Minibinder replacements against the LPS-assembly lipoprotein of Pacificibacter: modelled interfaces and predicted binding

The target is the LPS-assembly lipoprotein from Pacificibacter, and the sequence used may be a single domain of it. Proteins of this family help deliver lipopolysaccharide to the outer membrane of Gram-negative bacteria. The binder is a minibinder of 72 residues.

Target sequence: MITAVALAGCGFQPAYGPTSAASQLRGAVQIDAPQDRNAYTVARRLEDIFARPQDPQYSLKFSVQTDDESVGITPDQEITRYHITGTATYTLADVTTGRILASGTAQSFTAYSATGSTVSSVTATRDATTRLMNILADQIATDASSKFAASE

Starting design: NEATEAEREEAVKEVREVARKYEGKMTREEFLEVARAFLLPEYGEPGREDILALAREFGYSVEEARAYLAAQ

Here is the predicted structure of the unmutated complex.
């Protein structure tokens, strides 16, 4: 593999090469300030993936929404199963020009079981939501990196 | 740091939302256990101070809340 050939417009991107989309975004993305705990979880995960920027060239804005109204009931059993669905939207833009380089929607869910006390239910819901936010962050990072590579 | 403090403030809002959702359905001890689970493992002493402030906000004895947290 010749990296110089790949830079000249070859159609593949080495996963670990210095010219990959992930490598070009690392340390270059400023993540928009989160407005709630779910957004903080997503932003923290995205910073783990992209690293903190020193001199950001790109801006990533996102929003997340959850549907935490989940019920799994059978006629024969207590409610023991819960689902949380999450949707995130994002845009990746060039800081200097304002041009949108990537945008998209991520969607996923988590399922969990909780029984007994209110405390058990509340903490299980919070843990499942945190797991869901990390899943959405990973999907955002993958989608943004893929579309960024296509835009170059 | 500023990000951690902002995250803690959001966790405080989450506890407040739980307390409102379960108003009249949750004991003082259950409230304190939720607040502890949301705030102490991640935020330590600042989280402990938030729990005491939340107890005051919801009309619980701060002294009983302090004793509960010390026993944990």
């Amino acid at each position: 593999m010749i990296t110089a050939v790949a830079l000249a417009g070859c159609g593949f991107q080495p996963a670990y090469g210095p010219t990959s989309a992930a490598s070009q975004l690392r340390g270059a993305v400023q993540i928009d300030a989160p407005q709630d705990r779910n957004a903080y979880t997503v932003a923290r995960r995205l910073e783990d993936i992209f690293a903190r920027p020193q001199d950001p060239q790109y801006s990533l804005k996102f929003s997340v929404q959850t549907d935490d109204e989940s019920v799994g009931i059978t006629p024969d059993q207590e409610i023991t199963r819960y689902h949380i669905t999450g949707t995130a939207t994002y845009t990746l833009a060039d800081v200097t020009t304002g041009r949108i380089l990537a945008s998209g929607t991520a969607q996923s869910f988590t399922a969990y079981s909780a029984t007994g006390s209110t405390v058990s239910s509340v903490t299980a819901t919070r843990d499942a939501t945190t797991r869901l936010m990390n899943i959405l962050a990973d999907q955002i990072a993958t989608d943004a990196s893929s579309k960024f590579a296509a835009s170059e | 740091n500023e990000a951690t403090e902002a995250e803690r403030e959001e966790a405080v809002k989450e506890v407040r939302e739980v307390a409102r959702k379960y108003e009249g359905k949750m004991t003082r001890e259950e409230f304190l256990e939720v607040a502890r689970a949301f705030l102490l493992p991640e935020y330590g002493e600042p989280g402990r101070e938030d729990i005491l402030a939340l107890a005051r906000e919801f009309g619980y004895s701060v002294e009983e809340a302090r004793a509960y947290l010390a026993a944990q």

In the starting model, two binder helices and the loops beside them cover a site built largely from target helices. Along binder helix 1, A6, E7 and E10 pack on the target's Y40, with E10 also against the target's D36 and R37. E7 forms a salt bridge with the target's R44, and E14 forms salt bridges with the target's R37 and R126. Further along, V18 and Y22 meet the target's V122, and Y22 also reaches the target's T118. From binder helix 2, E30, E33 and V34 pack on the target's V119, while V34 and F38 pack on V122 and F38 also lies against R126. Binder E42, in a loop, makes salt bridges with the target's R37 and R44. The site therefore has a positively charged part, around R37, R44 and R126, and a more apolar part, around V119 and V122.

All structures and outcomes here are computed, not measured, so every statement about binding is a prediction drawn from models. Each trial alters the incumbent, meaning the best design so far, and is compared with it.

Trial 1 makes two replacements in binder helix 1, A6->L and A11->L. In the incumbent, A6 packs on the target's Y40 and A11 only grazes the target's R126. The double variant is less likely to bind, by the model, and the incumbent stays. The variant has no reliably modelled placement on the target, so its new contacts cannot be read. Leucine is much bulkier than alanine, and crowding along this helix is a possible reason, though the pair does not show which position matters.

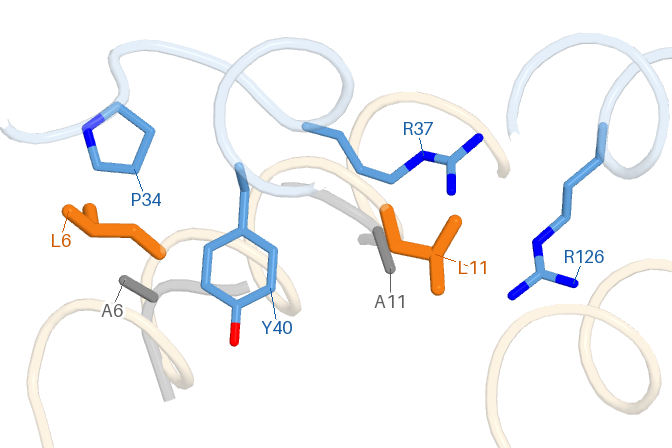
Trial 1, A6->L and A11->L, with the old side chains in gray, the new ones in orange and the target's P34, R37, Y40 and R126 in blue. Each close-up shows one of several predicted models, with close polar atoms joined by dashes; the text follows the consensus of the predictions, so the two can differ.

Trial 2 combines E10->F in binder helix 1 with E30->D in binder helix 2. E10 packs on the target's D36, R37 and Y40, and E30 packs on the target's V119. By the model, this version is more likely to bind, and it becomes the incumbent. F10 keeps all three of the old contacts and adds the target's Q35, while D30 still packs on V119. Elsewhere, binder E14 gains packing on R126 and M26 on T118, whereas A6 loses Y40 and E42 loses its salt bridge with R37. An aromatic ring may suit the surface around Y40 better than a glutamate that sits near the acidic D36, but the two replacements are not separated.

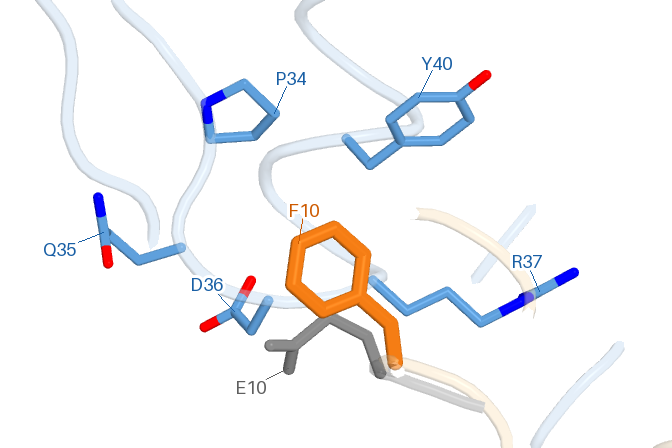
Trial 2, E10->F, drawn with the target's P34, Q35, D36, R37 and Y40.

Trial 3 places E33->M and F38->Y together in binder helix 2. E33 packs on the target's V119, and F38 packs on the target's V122 and R126. The model makes this pair much less likely to bind, so the incumbent is kept. No dependable pose is available for the variant, and the contacts cannot say which replacement does the harm.

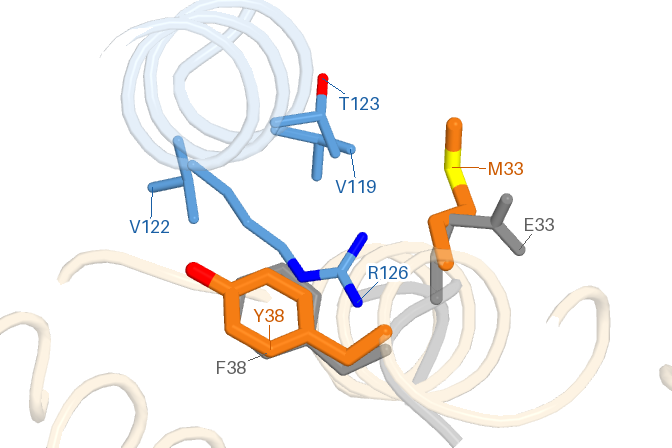
Trial 3, E33->M and F38->Y, drawn with the target's V119, V122, T123 and R126.

Trial 4 tests F38->Y alone, at the same helix 2 position against the target's V122 and R126. On its own it is still less likely to bind, by the model, and the incumbent remains, although the drop is smaller than for the pair in trial 3. Y38 keeps both contacts, while binder E14 loses its packing on R126. The added hydroxyl makes the ring more polar, which may suit the neighbourhood of V122 less well. The comparison with trial 3 also suggests that E33->M adds a cost of its own when joined to F38->Y.

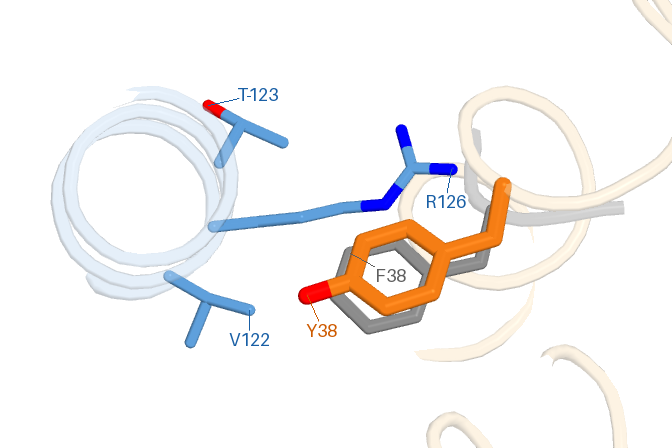
Trial 4, F38->Y, drawn with the target's V122, T123 and R126.

Trial 5 brings E7->K and K13->F to binder helix 1. E7 packs on the target's Y40 and forms a salt bridge with the target's R44; K13 only brushes the target's Q35. The result is less likely to bind, by the model, and is not carried forward. Its placement is too uncertain for contacts to be described. At position 7, a lysine would bring positive charge towards the arginines R37 and R44, a plausible source of repulsion, but K13->F may share the blame.

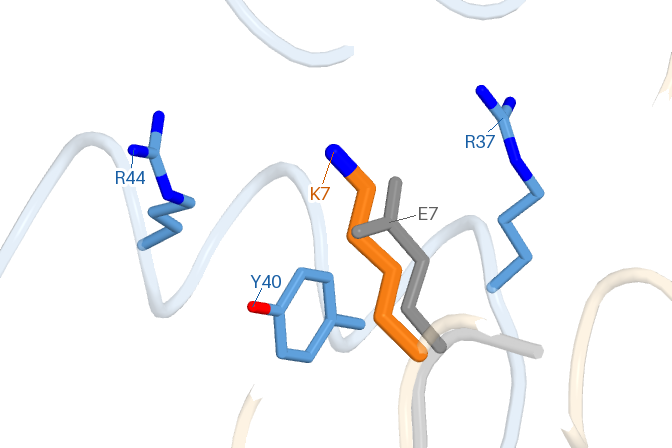
Trial 5, E7->K, drawn with the target's R37, Y40 and R44.

Trial 6 joins A11->D in binder helix 1 to V34->F in binder helix 2. A11 has slight contact with the target's R126, and V34 packs on the target's V119 and V122. Binding becomes much less likely, by the model, and the incumbent holds. Again the variant has no trustworthy pose. Phenylalanine is considerably larger than valine and may not fit between the helices and the two target valines, but this trial cannot isolate its effect.

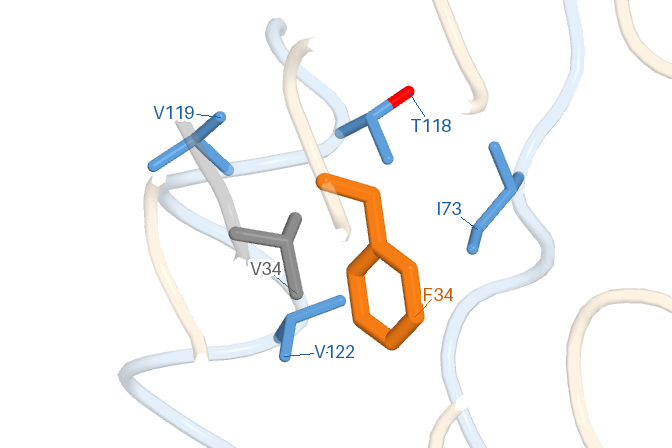
Trial 6, V34->F, drawn with the target's I73, T118, V119 and V122.

Trial 7 makes the replacements E33->V and A37->T, both in binder helix 2. E33 packs on the target's V119, and A37 lightly touches the target's T123 and R126. This variant is less likely to bind, by the model, so the incumbent is unchanged. V33 still packs on V119, and T37 now packs on T123. The contacts therefore do not explain the loss.

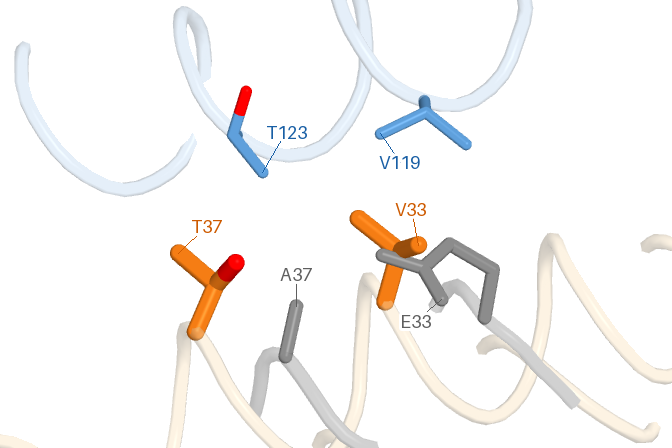
Trial 7, E33->V and A37->T, drawn with the target's V119 and T123.

Trial 8 pairs E33->K in binder helix 2 with E42->L in the following loop. E33 packs on the target's V119, while E42 in this incumbent makes only marginal contact with the target's R37. By the model, the pair is less likely to bind, and neither replacement is kept. K33 retains the contact with V119, and L42 has no lasting contact with the target. These small changes give no clear reason for the result.

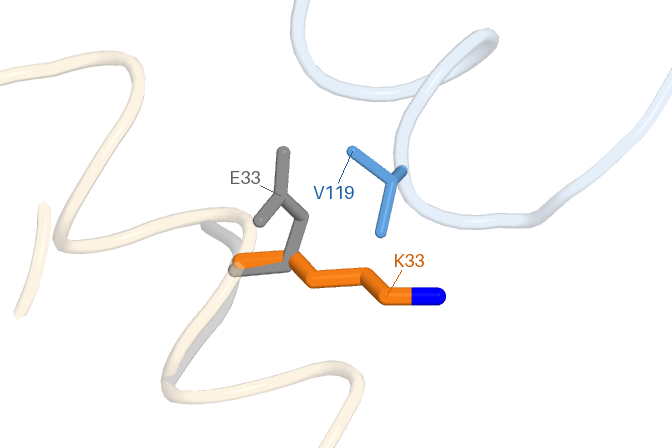
Trial 8, E33->K, drawn with the target's V119.

Trial 9 returns to binder helix 1 with A11->G and E14->D. A11 is at the edge of contact with the target's R126, whereas E14 packs on and forms salt bridges with both R37 and R126 of the target. The model rates the variant much less likely to bind, and the incumbent stands. No confident placement is available. Aspartate keeps the negative charge but is shorter than glutamate, so it may serve the two arginines less well; the glycine could also contribute.

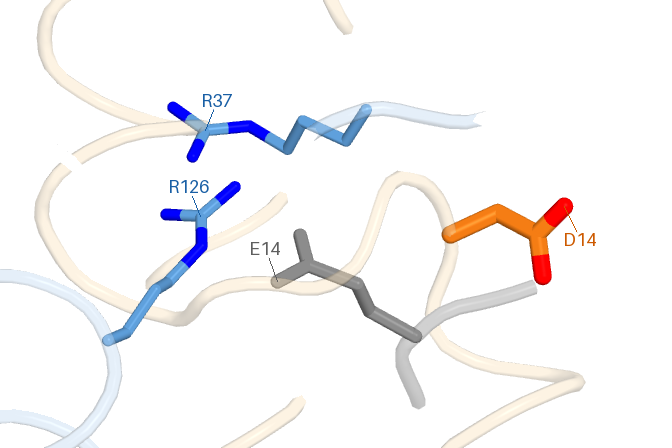
Trial 9, E14->D, with the variant laid onto the earlier design's pose and the target's R37 and R126 drawn.

Trial 10 alters the loop before binder helix 1 with E2->R and A3->W. E2 has no steady contact with the target, and A3 packs on the target's Y40. This design is more likely to bind, by the model, and becomes the new incumbent. W3 packs on the target's I31, A33, P34, Y40, A43 and E47. R2 forms a salt bridge with the target's E47 and packs on the target's R52, although their like charges lie close together. The backbone of binder F38 gains a hydrogen bond to R126, while E14 loses packing there. The large aromatic surface of W3 is a likely contributor, but R2 changes at the same time.

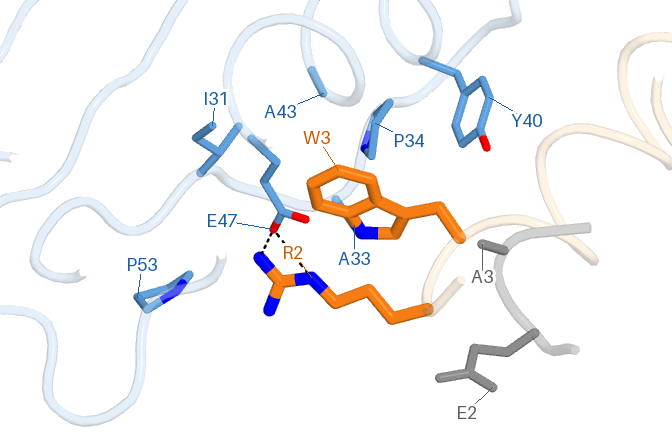
Trial 10, E2->R and A3->W, drawn with the target's I31, A33, P34, Y40, A43, E47 and P53.

Trial 11 changes the loop residue E42->S by itself. In this incumbent, E42 makes only faint contact with the target's R37. The variant is about as likely to bind as before, by the model, and the incumbent is retained. S42 has no steady contact with the target. With so little contact to lose, a near-neutral result is understandable.

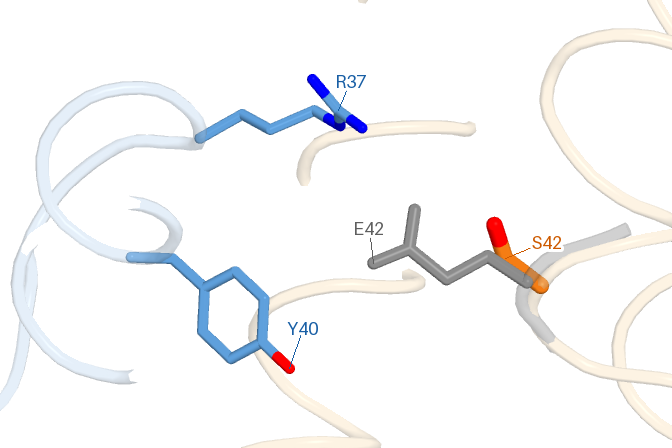
Trial 11, E42->S, drawn with the target's R37 and Y40.

Trial 12 introduces E7->T and E14->Y in binder helix 1. E7 packs on the target's Y40, while E14 packs on the target's R37 and forms a salt bridge with R126. Much less likely to bind, by the model, the variant is set aside. T7 still packs on Y40, but Y14 has no steady contact with the target, and binder E33 loses its packing on V119. Loss of the negative charge opposite the arginines is a reasonable explanation, though the pair leaves it unproven.

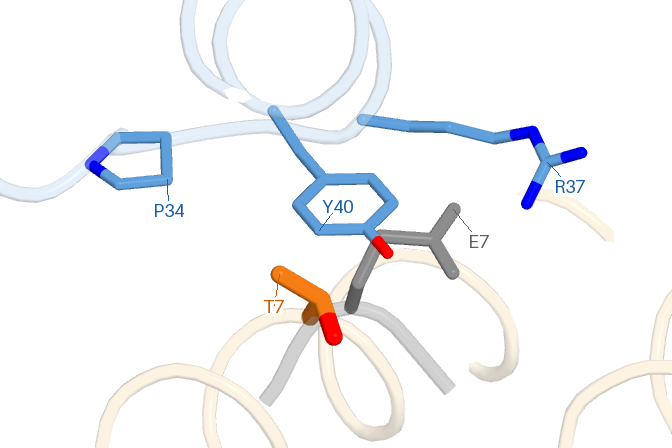
Trial 12, E7->T, drawn with the target's P34, R37 and Y40.

Trial 13 applies W3->A in the first loop and F10->E in binder helix 1, restoring the starting residues at both positions. W3 packs on the target's I31, A33, P34, Y40, A43 and E47, and F10 packs on the target's Q35, D36 and R37. The double replacement is much less likely to bind, by the model, and the incumbent is kept. The variant cannot be placed confidently. Removing two large aromatic side chains probably strips away much packing, but their separate shares remain unknown.

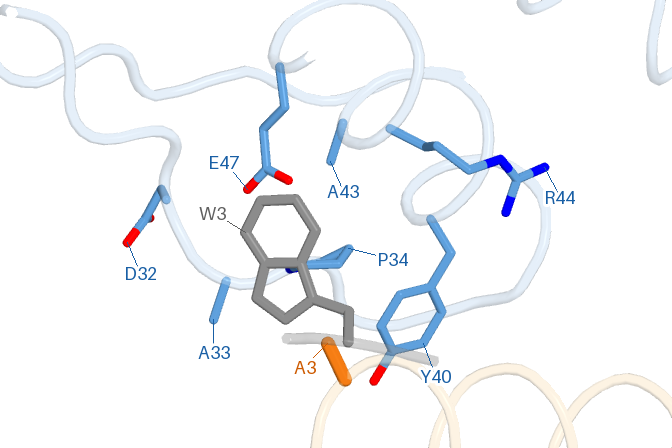
Trial 13, W3->A, drawn with the target's D32, A33, P34, Y40, A43, R44 and E47.

Trial 14 combines D30->E with F38->A in binder helix 2. D30 packs on the target's V119. F38 packs on the target's V122, T123 and R126, and its backbone hydrogen-bonds to R126. By the model, the variant is less likely to bind and does not advance. E30 keeps the V119 contact, whereas A38 retains only packing on R126. The small alanine probably leaves the space beside V122 poorly filled, although D30->E is not tested apart from it.

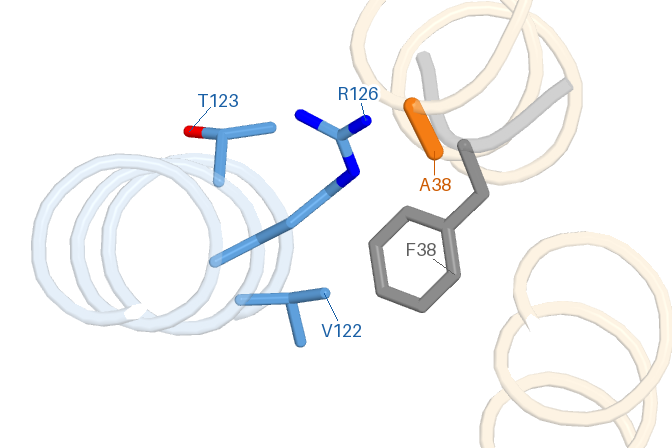
Trial 14, F38->A, drawn with the target's V122, T123 and R126.

Trial 15 makes the single replacement E7->G in binder helix 1. E7 packs on the target's Y40 in this incumbent. The new design is much more likely to bind, by the model, and takes over as the incumbent. G7 itself has only slight contact with the target's R37 and Y40. Nearby, F10 gains packing on the target's P34. R2 exchanges its salt bridge with E47 for a backbone hydrogen bond and packing on that same residue, and its like-charge approach to R52 disappears. Removing the side chain may let neighbouring residues settle better, but the contacts only partly account for so large a gain.

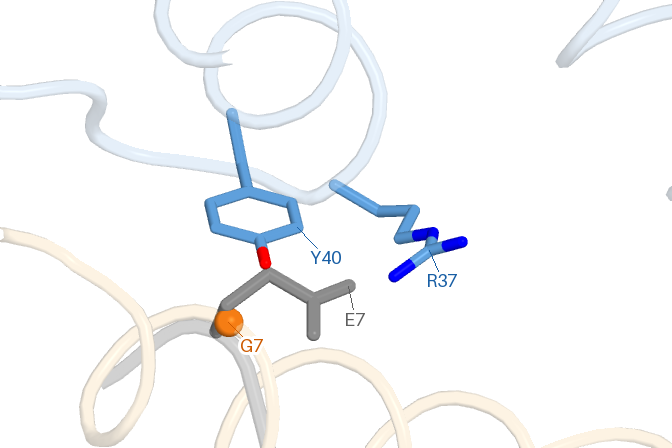
Trial 15, E7->G, drawn with the target's R37 and Y40.

Trial 16 changes F10->M in binder helix 1 and F38->E in binder helix 2. F10 packs on the target's P34, Q35, D36, R37 and Y40; F38 packs on V122 and R126, with a backbone hydrogen bond to R126. This combination is less likely to bind, by the model, and the incumbent stays. M10 loses P34 and Y40. E38 gains a salt bridge with R37 and still packs on R126, but loses V122 and the backbone hydrogen bond. Binder Y22 also loses V122, E42 loses its salt bridge with R37, and Y43 trades a hydrogen bond to R37 for packing on Y40. The new charge pair apparently does not make up for the lost aromatic packing.

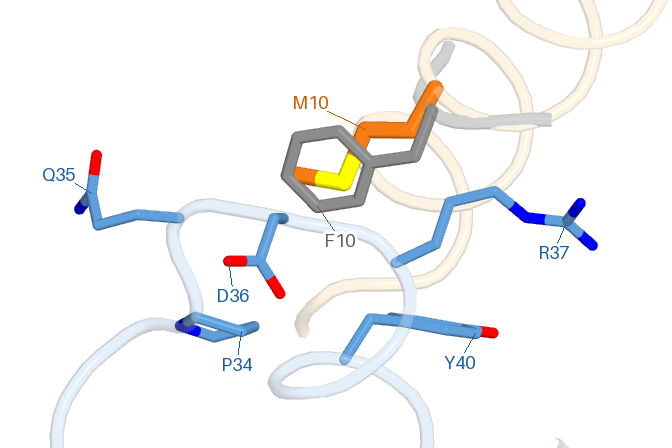
Trial 16, F10->M, drawn with the target's P34, Q35, D36, R37 and Y40.

Trial 17 pairs F10->W in binder helix 1 with E42->T in the loop after helix 2. F10 has the same five target contacts as in trial 16. E42 now makes salt bridges with the target's R37 and R44 and a hydrogen bond to the target's Y40. The variant is much less likely to bind, by the model, and is not adopted. W10 keeps all five contacts, but T42 only skims R44. Binder N1 loses its hydrogen bond to Y40, and R2 returns to a salt bridge with E47 and packing on R52, giving up its backbone hydrogen bond to and packing on E47. Losing the charged contacts of E42 is a likely factor, though a poorer fit of the larger W10 cannot be excluded.

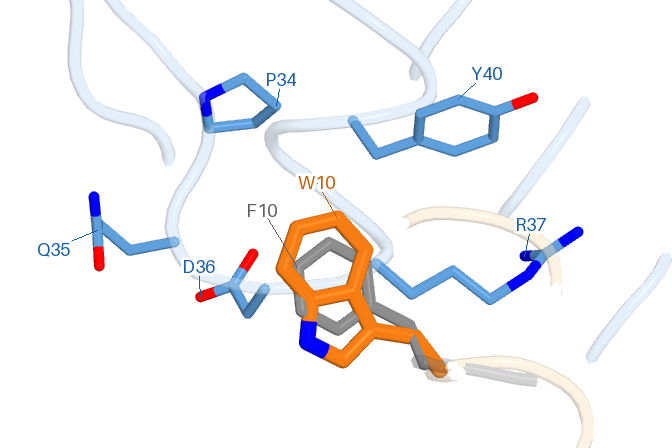
Trial 17, F10->W, drawn with the target's P34, Q35, D36, R37 and Y40.

The best design overall is the one from trial 15. It carries E2->R, A3->W, E7->G, E10->F and E30->D, and the model makes it much more likely to bind than the starting design.

Final design: NRWTEAGREFAVKEVREVARKYEGKMTREDFLEVARAFLLPEYGEPGREDILALAREFGYSVEEARAYLAAQ

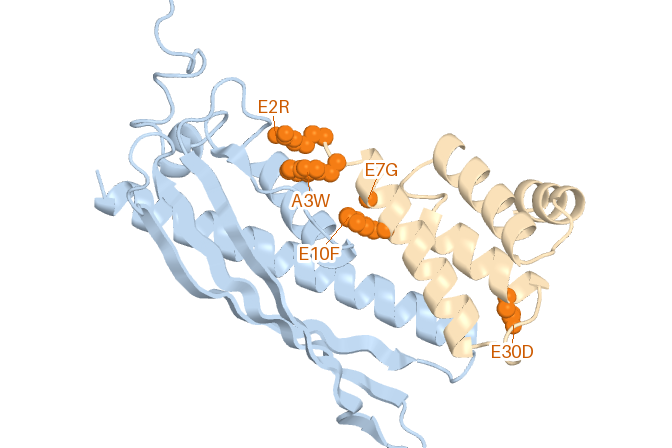
The whole final complex, with the target in pale blue, the binder in pale orange and the side chains that differ from the start as orange spheres.

The predictions favor a binder that matches the two characters of this site. Around the target's Y40 and P34, they favor large aromatic side chains at binder positions 3 and 10: W3 and F10 arrive in favorable pairs, and reverting both together is strongly unfavorable. Size alone is not a safe guide, since F10->W fares badly alongside E42->T. Between these positions, glycine at 7 has the clearest support, because it was tested alone. Lysine there appears only in an unfavorable pair, and its charge is a poor match for the nearby arginines.

Opposite the target's R37 and R126, the full-length acid E14 is the safest choice; both variants that change it are much worse, though each carries a second replacement. E42 can add charged contacts to R37 and R44, but its value seems to depend on the surrounding pose: serine was neutral when the contact was faint, while threonine belonged to a much worse pair when the contact was strong.

Against V119 and V122, the predictions favor keeping V34 and F38. Tyrosine at 38 is unfavorable even alone, and alanine and glutamate there occur only in unfavorable pairs. E33 is also best left in place, since every variant replacing it does worse, although never in isolation. Either acid at position 30 keeps contact with V119, so a preference for aspartate is unproven. Finally, it is prudent to avoid bulk at positions 6 and 11 of helix 1, and to judge a replacement by more than its contact list, because several variants keep their contacts and still lose predicted binding.